# Variants of a minibinder against a bacterial cupin domain-containing protein

The target was a bacterial cupin domain-containing protein.

Target sequence: MFHIIRPSIPDRRLLAIGLSLCVGAAAAADLDPKAISIKLPDQIKWVANPSGSETAVLVGDPSKPGLYVVLNKWKAHHNSKPHAHPHDRFITVLSGTWWVGTGSDYNPDDLKPVPAGSFVTHYGNEVHYDGAKDEDTILQIVGMGPATSTPAPKK

Starting binder sequence: MEEERRELVRELVELREEQAEAYGEDNPEEVKASLRRSYEELLEDPDETIYVVFVGPDGEPVISVSPRTIEEAIERLKARREELRRA

Here is the predicted structure of the unmutated complex.
């Protein structure tokens, strides 16, 4: 069905200006892609998790052995329950305030603030829980896969 | 085919929504809505490379979601669900 209406030229010119939203990608076109790979913020693909966080994979595959680099986003008022990962994870807080607790006794009133710019190591097999309170937070996480998550026993 | 792909996406989303219920989030409906939106956005791009993250309390990673790997993701989630039912 071809009911595509072609409006008058003035409106189409404004629509063509809308294509300028890809200017960032066009600017990167002069760089050698064999030397540099760039993902601009609007090119980062976020995947929602059942925990209420979102993840974007930047390097590697966190489900497999080997190095990975991901971004993790906590929307305000969401946090994980106590859990552990098998390997150390190296975390930089990129934006917002990250709230962290340790141990299997879930107590969200005891979460401790970790501001943007902080670097944190979550040691393998140690139980923690984390999230965001009044503002979204974004973390960069680096580690060696697989990055499985094992819930701590509920009390 | 586009209709087969949409049906596979629906099935994948349902399995991920089950994981959100099992996770014990206080507001699972908000998480489920985010899951639906996320997968619908990813699957608008037919060349989409699946980005796998460890997934909540069942501990099972979902490895990748693309036109050819949606079936694999579904198979792995169903196999994990069957393991849990036998335990």
């Amino acid at each position: 069905m071809f009911h595509i209406i072609r409006p008058s030229i003035p409106d189409r010119r404004l629509l063509a200006i809308g294509l300028s939203l890809c200017v960032g990608a066009a600017a990167a076109a002069d760089l050698d892609p064999k030397a540099i790979s760039i993902k601009l913020p609007d090119q980062i693909k976020w995947v929602a998790n059942p925990s209420g966080s979102e993840t974007a994979v930047l390097v590697g595959d966190p489900s497999k052995p080997g190095l990975y680099v991901v971004l993790n986003k906590w929307k305000a008022h969401h946090n994980s329950k106590p859990h552990a990962h098998p390997h150390d994870r190296f975390i930089t807080v990129l934006s917002g305030t990250w709230w962290v607790g340790t141990g299997s006794d879930y107590n969200p009133d005891d979460l401790k603030p970790v501001p943007a710019g902080s670097f944190v190591t979550h040691y393998g097999n140690e139980v923690h829980y984390d999230g965001a309170k009044d503002e979204d937070t974004i973390l960069q996480i680096v580690g060696m896969g697989p990055a499985t998550s094992t819930p701590a026993p509920k009390k | 085919m586009e209709e087969e792909r949409r049906e596979l996406v629906r099935e994948l989303v349902e399995l991920r929504e089950e994981q959100a219920e099992a996770y014990g989030e206080d507001n699972p409906e908000e998480v489920k809505a985010s899951l639906r939106r996320s997968y619908e956005e990813l699957l608008e791009d037919p060349d989409e490379t699946i980005y796998v993250v460890f997934v909540g309390p069942d501990g099972e990673p979902v490895i990748s979601v693309s036109p050819r790997t949606i079936e694999e993701a579904i198979e792995r989630l169903k196999a994990r669900r069957e393991e849990l039912r036998r335990a």

All structures and binding outcomes below were computed, and none rests on experimental measurement.

## 1. I63N

With I63N, engagement of the target was predicted to be impaired. Binder Ile63, in strand 2, had only grazed target Ser63, and the variant could not be placed reliably. Asparagine suits a strand less well than isoleucine, which may have mattered more than that marginal contact. The starting design remained the current lead.

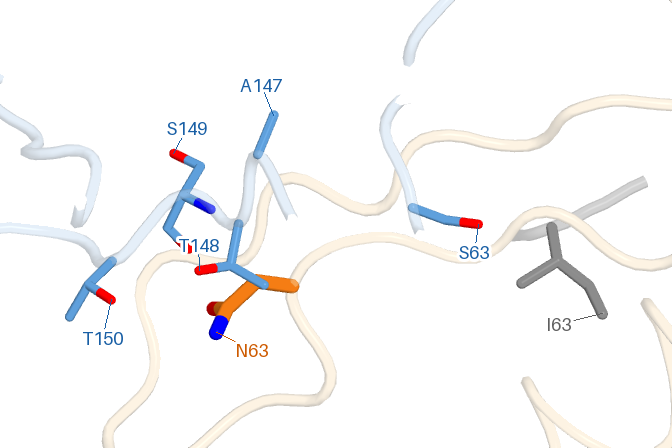
I63N overlaid on the earlier pose near target Ser63 and Ala147 to Thr150, with the old side chain gray, the new one orange and target residues blue. Only one of the repeated predictions is pictured each time, with dashes for its possible hydrogen bonds; a bond that most other predictions lack is treated as absent in the text.

## 2. R16K+L35I+E48D

Following R16K+L35I+E48D, modelled binding was greatly reduced, and the set was dropped. Binder Arg16 (helix 1) had rested against target Pro50, Leu35 (helix 2) had covered target Ala48 to Pro50, and loop residue Glu48 had formed a salt bridge with target Lys45. No dependable pose emerged despite conserved charge and hydrophobicity, suggesting that reach or shape mattered at one or more sites.

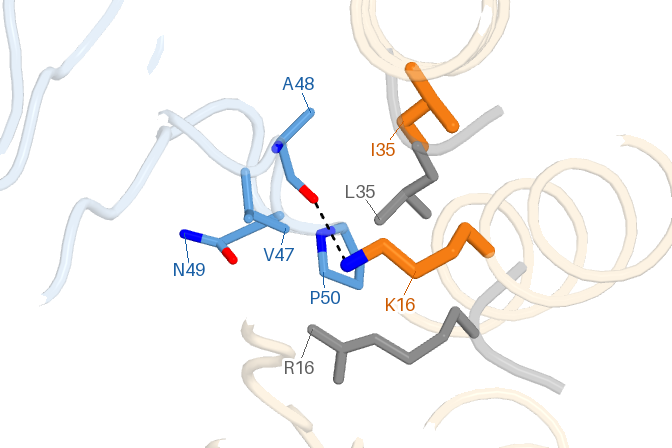
L35I and R16K beside target Val47, Ala48, Asn49 and Pro50.

## 3. V52Q

The V52Q variant lost predicted affinity and was not retained. Binder Val52, in strand 1, had no persistent target contact, and the variant's placement was uncertain, so contacts did not explain the loss.

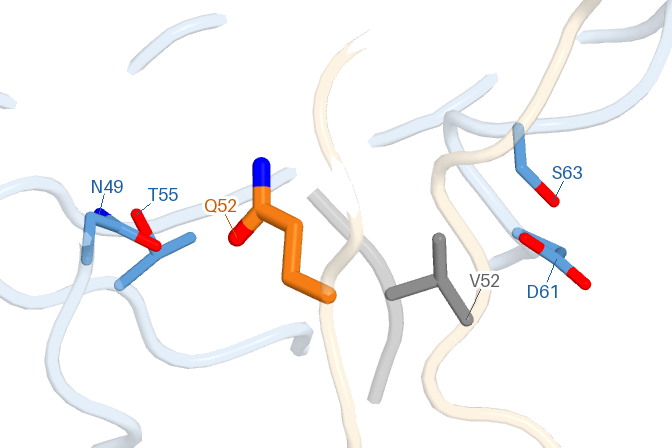
V52Q overlaid on the earlier pose, with target Asn49, Thr55, Asp61 and Ser63.

## 4. E41R

Variant E41R gave a predicted affinity gain and became the current lead. In binder helix 2, Glu41 had made no lasting contact, whereas Arg41 hydrogen-bonded to the backbone of target Trp46. Arginine's length and donor groups probably allowed a bond unavailable to glutamate. Binder Glu48 meanwhile lost its packing against target Lys45.

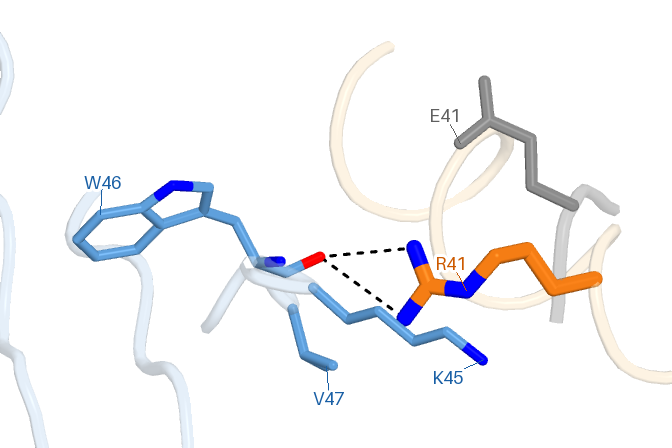
E41R near target Lys45, Trp46 and Val47, with the old binder overlaid on the new pose.

## 5. S34M+V53Q+F54L

With S34M+V53Q+F54L, engagement was predicted to be greatly enhanced, and all three mutations were carried forward. In binder helix 2, Ser34 had only brushed target Ala48 and Glu54, whereas Met34 lay against both and against target Lys75. Binder position 53 (strand 1) stayed marginally in touch with target Ser149, while loop position 54 lost a similar contact. Elsewhere, binder Glu30 gained a salt bridge with target Lys75, and binder Glu60 a main-chain hydrogen bond with target Ser149. The longer methionine plausibly filled space that serine left open, but no mutation was tested alone.

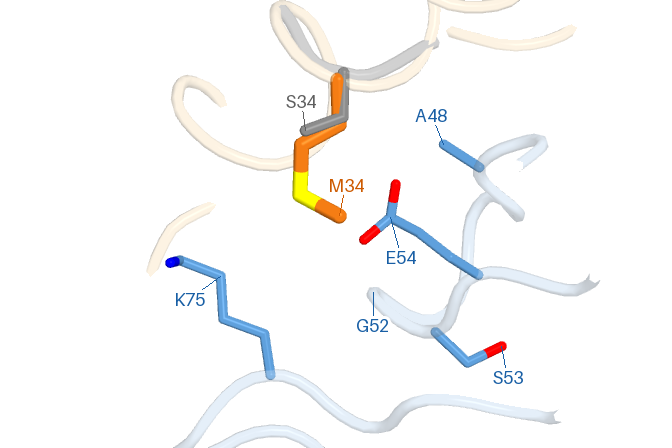
S34M among target Ala48, Glu54 and Lys75.

## 6. V31T+G56D

Following V31T+G56D, computed binding fell sharply, and the current lead stood. Binder Thr31 (helix 2) kept valine's contacts with target Pro50 and Gly52, and loop residue Asp56, like glycine, only skimmed target Pro151. Contacts shifted around target His78 and Lys81, and binder Glu30 lost its salt bridge with target Lys75. A hydroxyl in a nonpolar contact, or the loss of glycine's flexibility, could have been responsible.

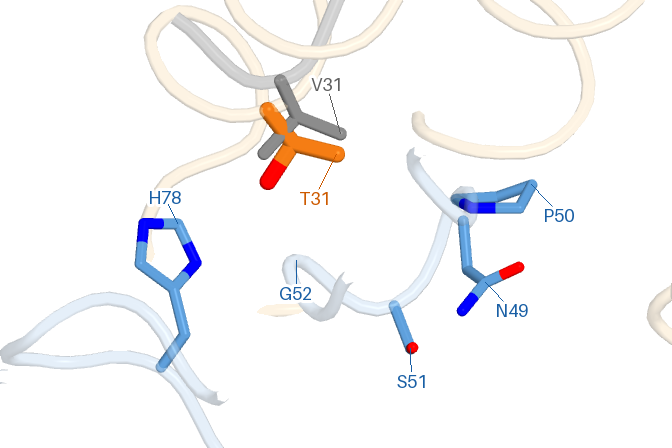
V31T beside target Pro50, Gly52 and His78.

## 7. E30K+V31L+Q53S

The E30K+V31L+Q53S variant lost predicted affinity and was set aside. In binder helix 2, Lys30 put a positive charge beside target Lys75, presumably turning a salt bridge into repulsion. Binder Leu31 still met target Gly52 but no longer Pro50, and binder Ser53 lost the faint contact with target Ser149. Binder Tyr23 also exchanged target Ser80 and Lys81 for Pro50, so charge reversal was only one possible cause.

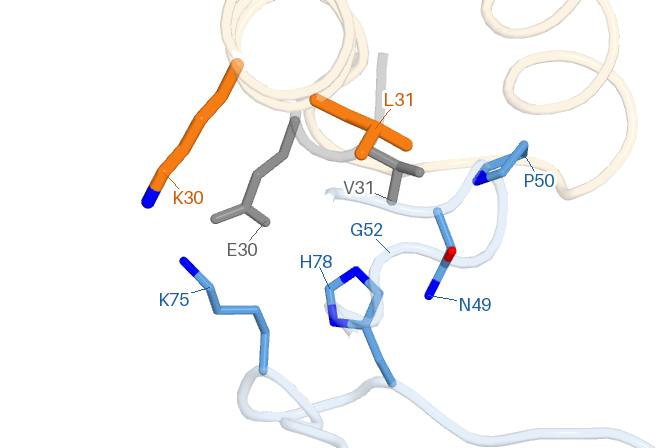
V31L and E30K with target Pro50, Gly52 and Lys75.

## 8. E25V+L35E

Variant E25V+L35E gave a large predicted affinity loss and was discarded. Binder loop position 25 switched from target His78 to Ser51, while position 35 kept target Ala48 but lost Asn49. Placing a carboxylate where leucine had packed probably carried a desolvation cost, although the two mutations were not separated.

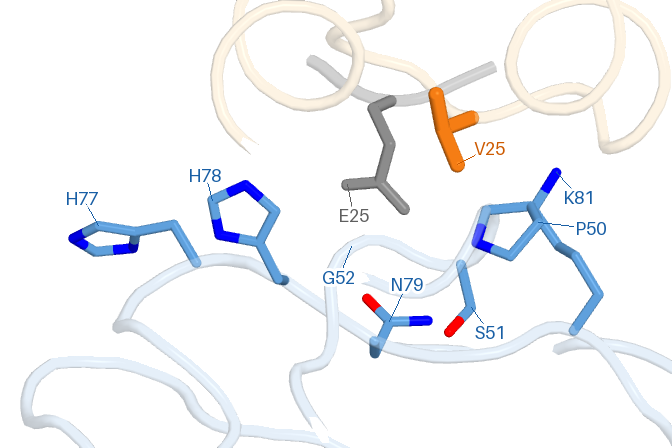
E25V near target Ser51, His78 and Lys81.

## 9. Y23L+L35V+I50G

With Y23L+L35V+I50G, engagement was expected to be severely impaired, and the current lead was kept. Binder Tyr23 (helix 1) had contacted target Ser51, Ser80 and Lys81, hydrogen-bonding to the Lys81 backbone. Binder Leu35 had met target Ala48 and Asn49, and Ile50 (strand 1) had covered target Val47. The variant yielded no trustworthy pose, perhaps because the smaller side chains removed packing at several sites together.

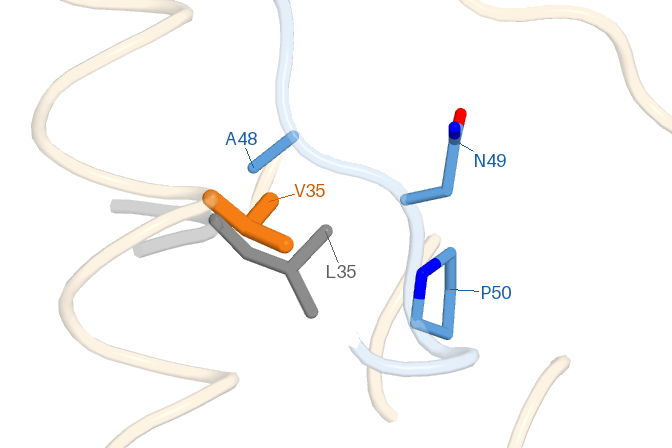
L35V beside target Ala48, Asn49 and Pro50.

## 10. G24Y+Y51F+E60R

Following G24Y+Y51F+E60R, predicted binding was much reduced, and none of the mutations was retained. Binder loop residue Gly24 had lightly touched target Lys81, and Tyr51 (strand 1) had lain against target Val57, Asp61 and Pro62. In another binder loop, Glu60 had bonded through its main chain to target Ser149 and contacted Pro151. Without a reliable pose, the effects of replacing a glycine, removing a hydroxyl and reversing a charge could not be distinguished.

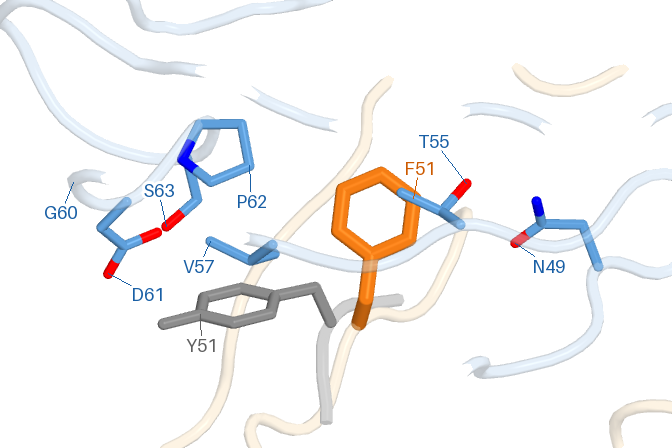
Y51F with target Val57, Asp61, Pro62 and Ser63.

## 11. L35I+Y39R+I63L

The L35I+Y39R+I63L variant lost much of its predicted affinity and was dropped. In binder helix 2, Ile35 held target Ala48 but not Asn49, and Arg39 lost tyrosine's light contacts with target Val47 and Ala48. Binder position 63 still only grazed target Ser63. Binder Arg16 and Ala20 both released target Pro50, although Tyr23 reached it, suggesting that helix 1 had been reseated.

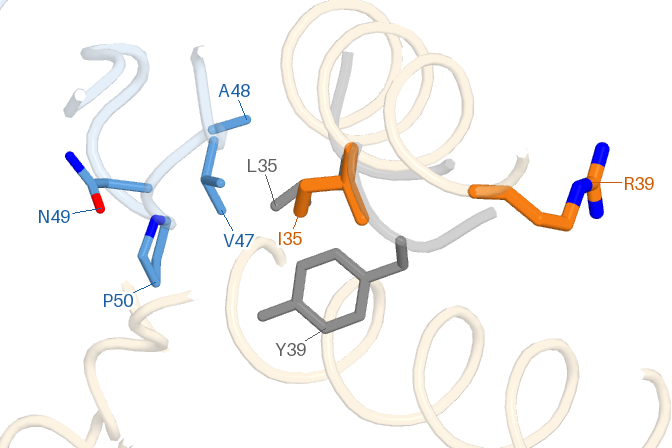
L35I and Y39R along target Val47 to Pro50.

## 12. Y23H+D58K

Variant Y23H+D58K gave a predicted affinity gain and became the current lead. Binder His23 kept the contacts with target Ser51 and Ser80. Whereas tyrosine had hydrogen-bonded to the target backbone at Lys81, histidine did so at Asn79, and its own backbone bonded to target Lys81. Binder loop residue Lys58 brushed target Ser149 to Pro151, where Asp58 had made no stable contact. The compact polar ring may have suited this target loop, but the gain belonged to the pair, and came despite lost packing against target Pro151 and Ser63.

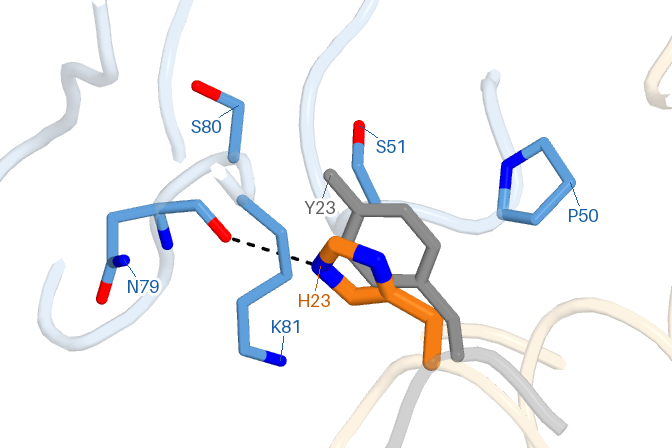
Y23H among target Ser51, Asn79, Ser80 and Lys81.

## 13. R16A+H23F+E60D

With R16A+H23F+E60D, engagement was predicted to be strongly impaired, and the set was rejected. Binder Ala16 no longer reached target Pro50. Binder Phe23 lay against target Pro50 and Ser51 without histidine's hydrogen bonds, and Asp60 lost the main-chain bond to target Ser149, merely skimming Pro151. New contacts from binder Gln53 and Val55 to target Pro50 apparently did not compensate.

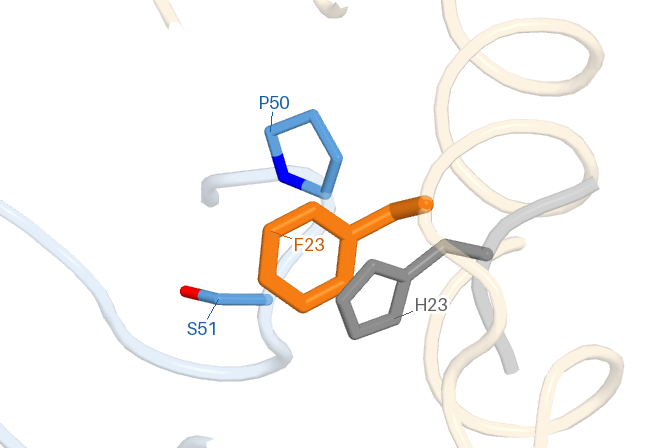
H23F near target Pro50 and Ser51, with the old binder overlaid on the new pose.

## 14. E30D+R41F

Following E30D+R41F, modelled binding dropped steeply, leaving the current lead unchanged. Binder Asp30, one methylene shorter than glutamate, lost both packing and the salt bridge with target Lys75. Binder Phe41 leaned against target Lys45, but its ring could not replace arginine's hydrogen bond to target Trp46. Either lost polar link may have contributed.

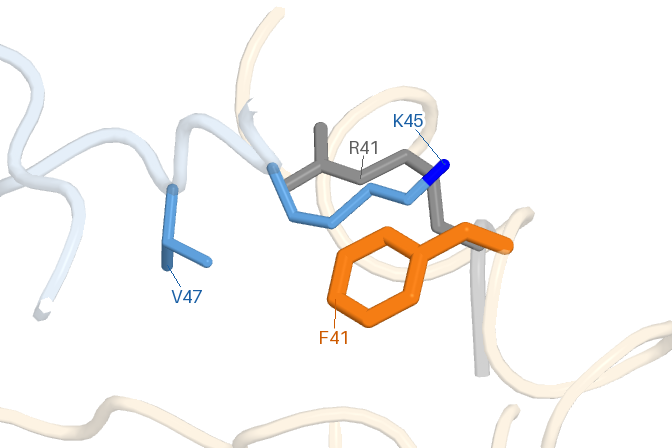
R41F near target Lys45 and Val47, with the old binder overlaid on the new pose.

## 15. E60A+I63Y

The E60A+I63Y variant lost predicted affinity and was not carried forward. Binder Ala60 preserved the main-chain bond to target Ser149, and Tyr63, like isoleucine, scarcely met target Ser63. However, binder Val62 lost its main-chain bond to target Ala147. Weaker backbone pairing may have outweighed new polar contacts with target Lys45, His78 and Lys81.

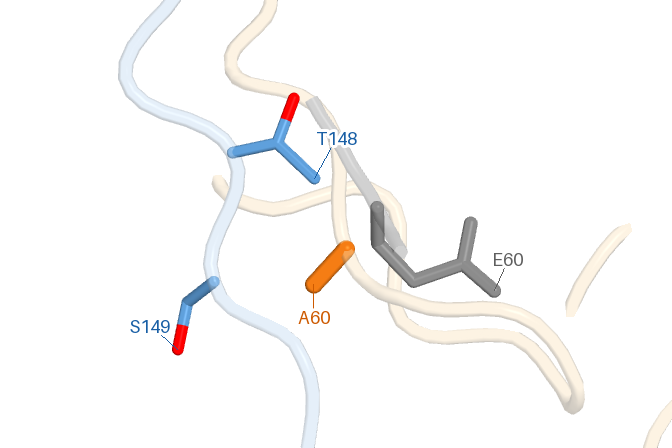
E60A beside target Thr148 and Ser149.

## 16. R41K+I50K

Variant R41K+I50K gave a large predicted affinity loss and was discarded. Binder Arg41 had bonded to the backbone of target Trp46, and Ile50 had covered target Val47. The variant could not be positioned with confidence. Lysine may have substituted poorly for the guanidinium group, for the hydrophobic contact, or for both.

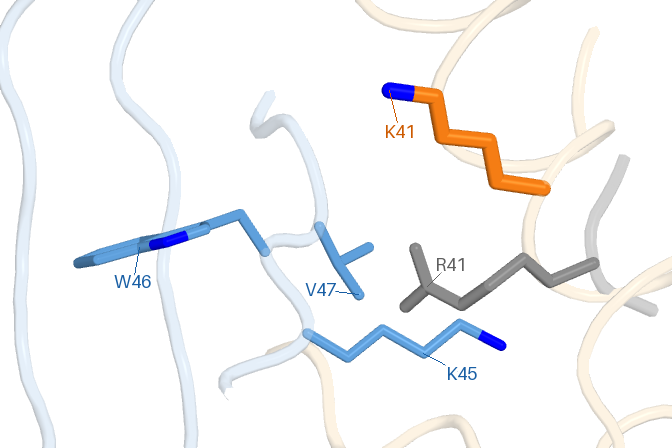
R41K with target Lys45, Trp46 and Val47.

## 17. E60D

With E60D alone, engagement was predicted to be impaired, and the current lead stood. Binder Asp60 lost the main-chain bond to target Ser149 and only brushed target Ala147 to Ser149. Because alanine had preserved that bond, shortening alone was an unlikely cause, and aspartate may instead have altered the loop's conformation.

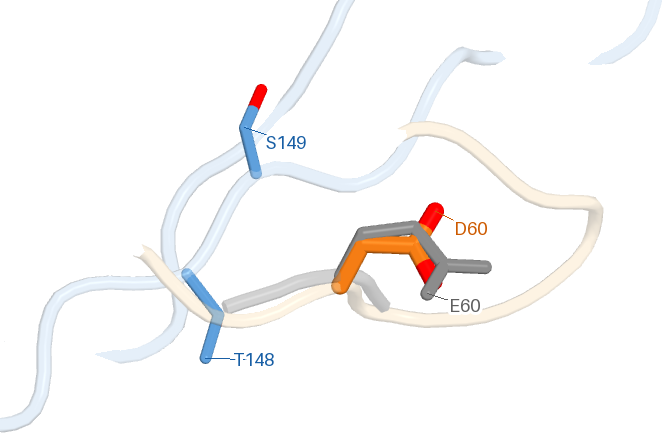
E60D beside target Thr148 and Ser149.

## Best design and target preferences

The best design carried Y23H+S34M+E41R+V53Q+F54L+D58K. It ranked far above the start in predicted binding, with a confidently modelled interface.

Final binder sequence: MEEERRELVRELVELREEQAEAHGEDNPEEVKAMLRRSYERLLEDPDETIYVQLVGPKGEPVISVSPRTIEEAIERLKARREELRRA

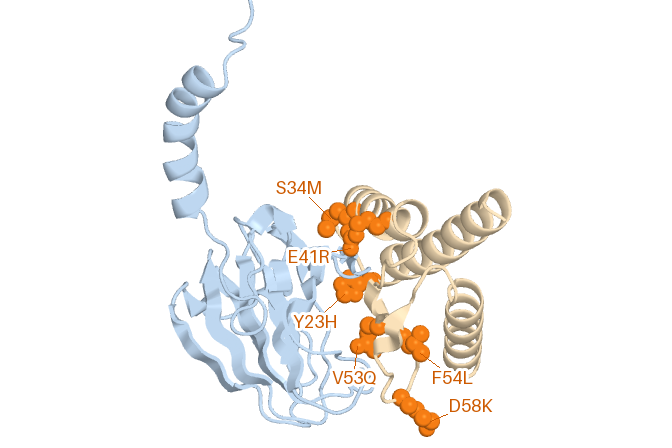
The final complex, with the target pale blue, the binder pale orange and side chains differing from the start as orange spheres.

The predictions favored close packing along target Val47 to Gly52, supplied by binder Arg16, Gln19, Ala20, Val31, Leu35, Ser38, Tyr39 and Ile50. Binder Met34 extended this surface to target Glu54, and Tyr51 to target Val57 and Asp61 to Ser63.

Around that core, they favored hydrogen bonds to the target backbone: binder Arg41 to Trp46, Ser38 to Ala48 and His23 to Asn79, with main-chain pairing from binder Glu60 and Val62 to target Ser149 and Ala147. Long acidic side chains at binder positions 30 and 48 reached target Lys75 and Lys45, respectively.

The predictions disfavored aspartate at binder position 60 and polar amides at strand positions 52 and 63. They also disfavored variants that replaced binder Arg16, Val31, Leu35, Arg41 or Ile50, shortened or reversed the charge of Glu30, or made position 23 nonpolar, although those mutations were tested only in combinations.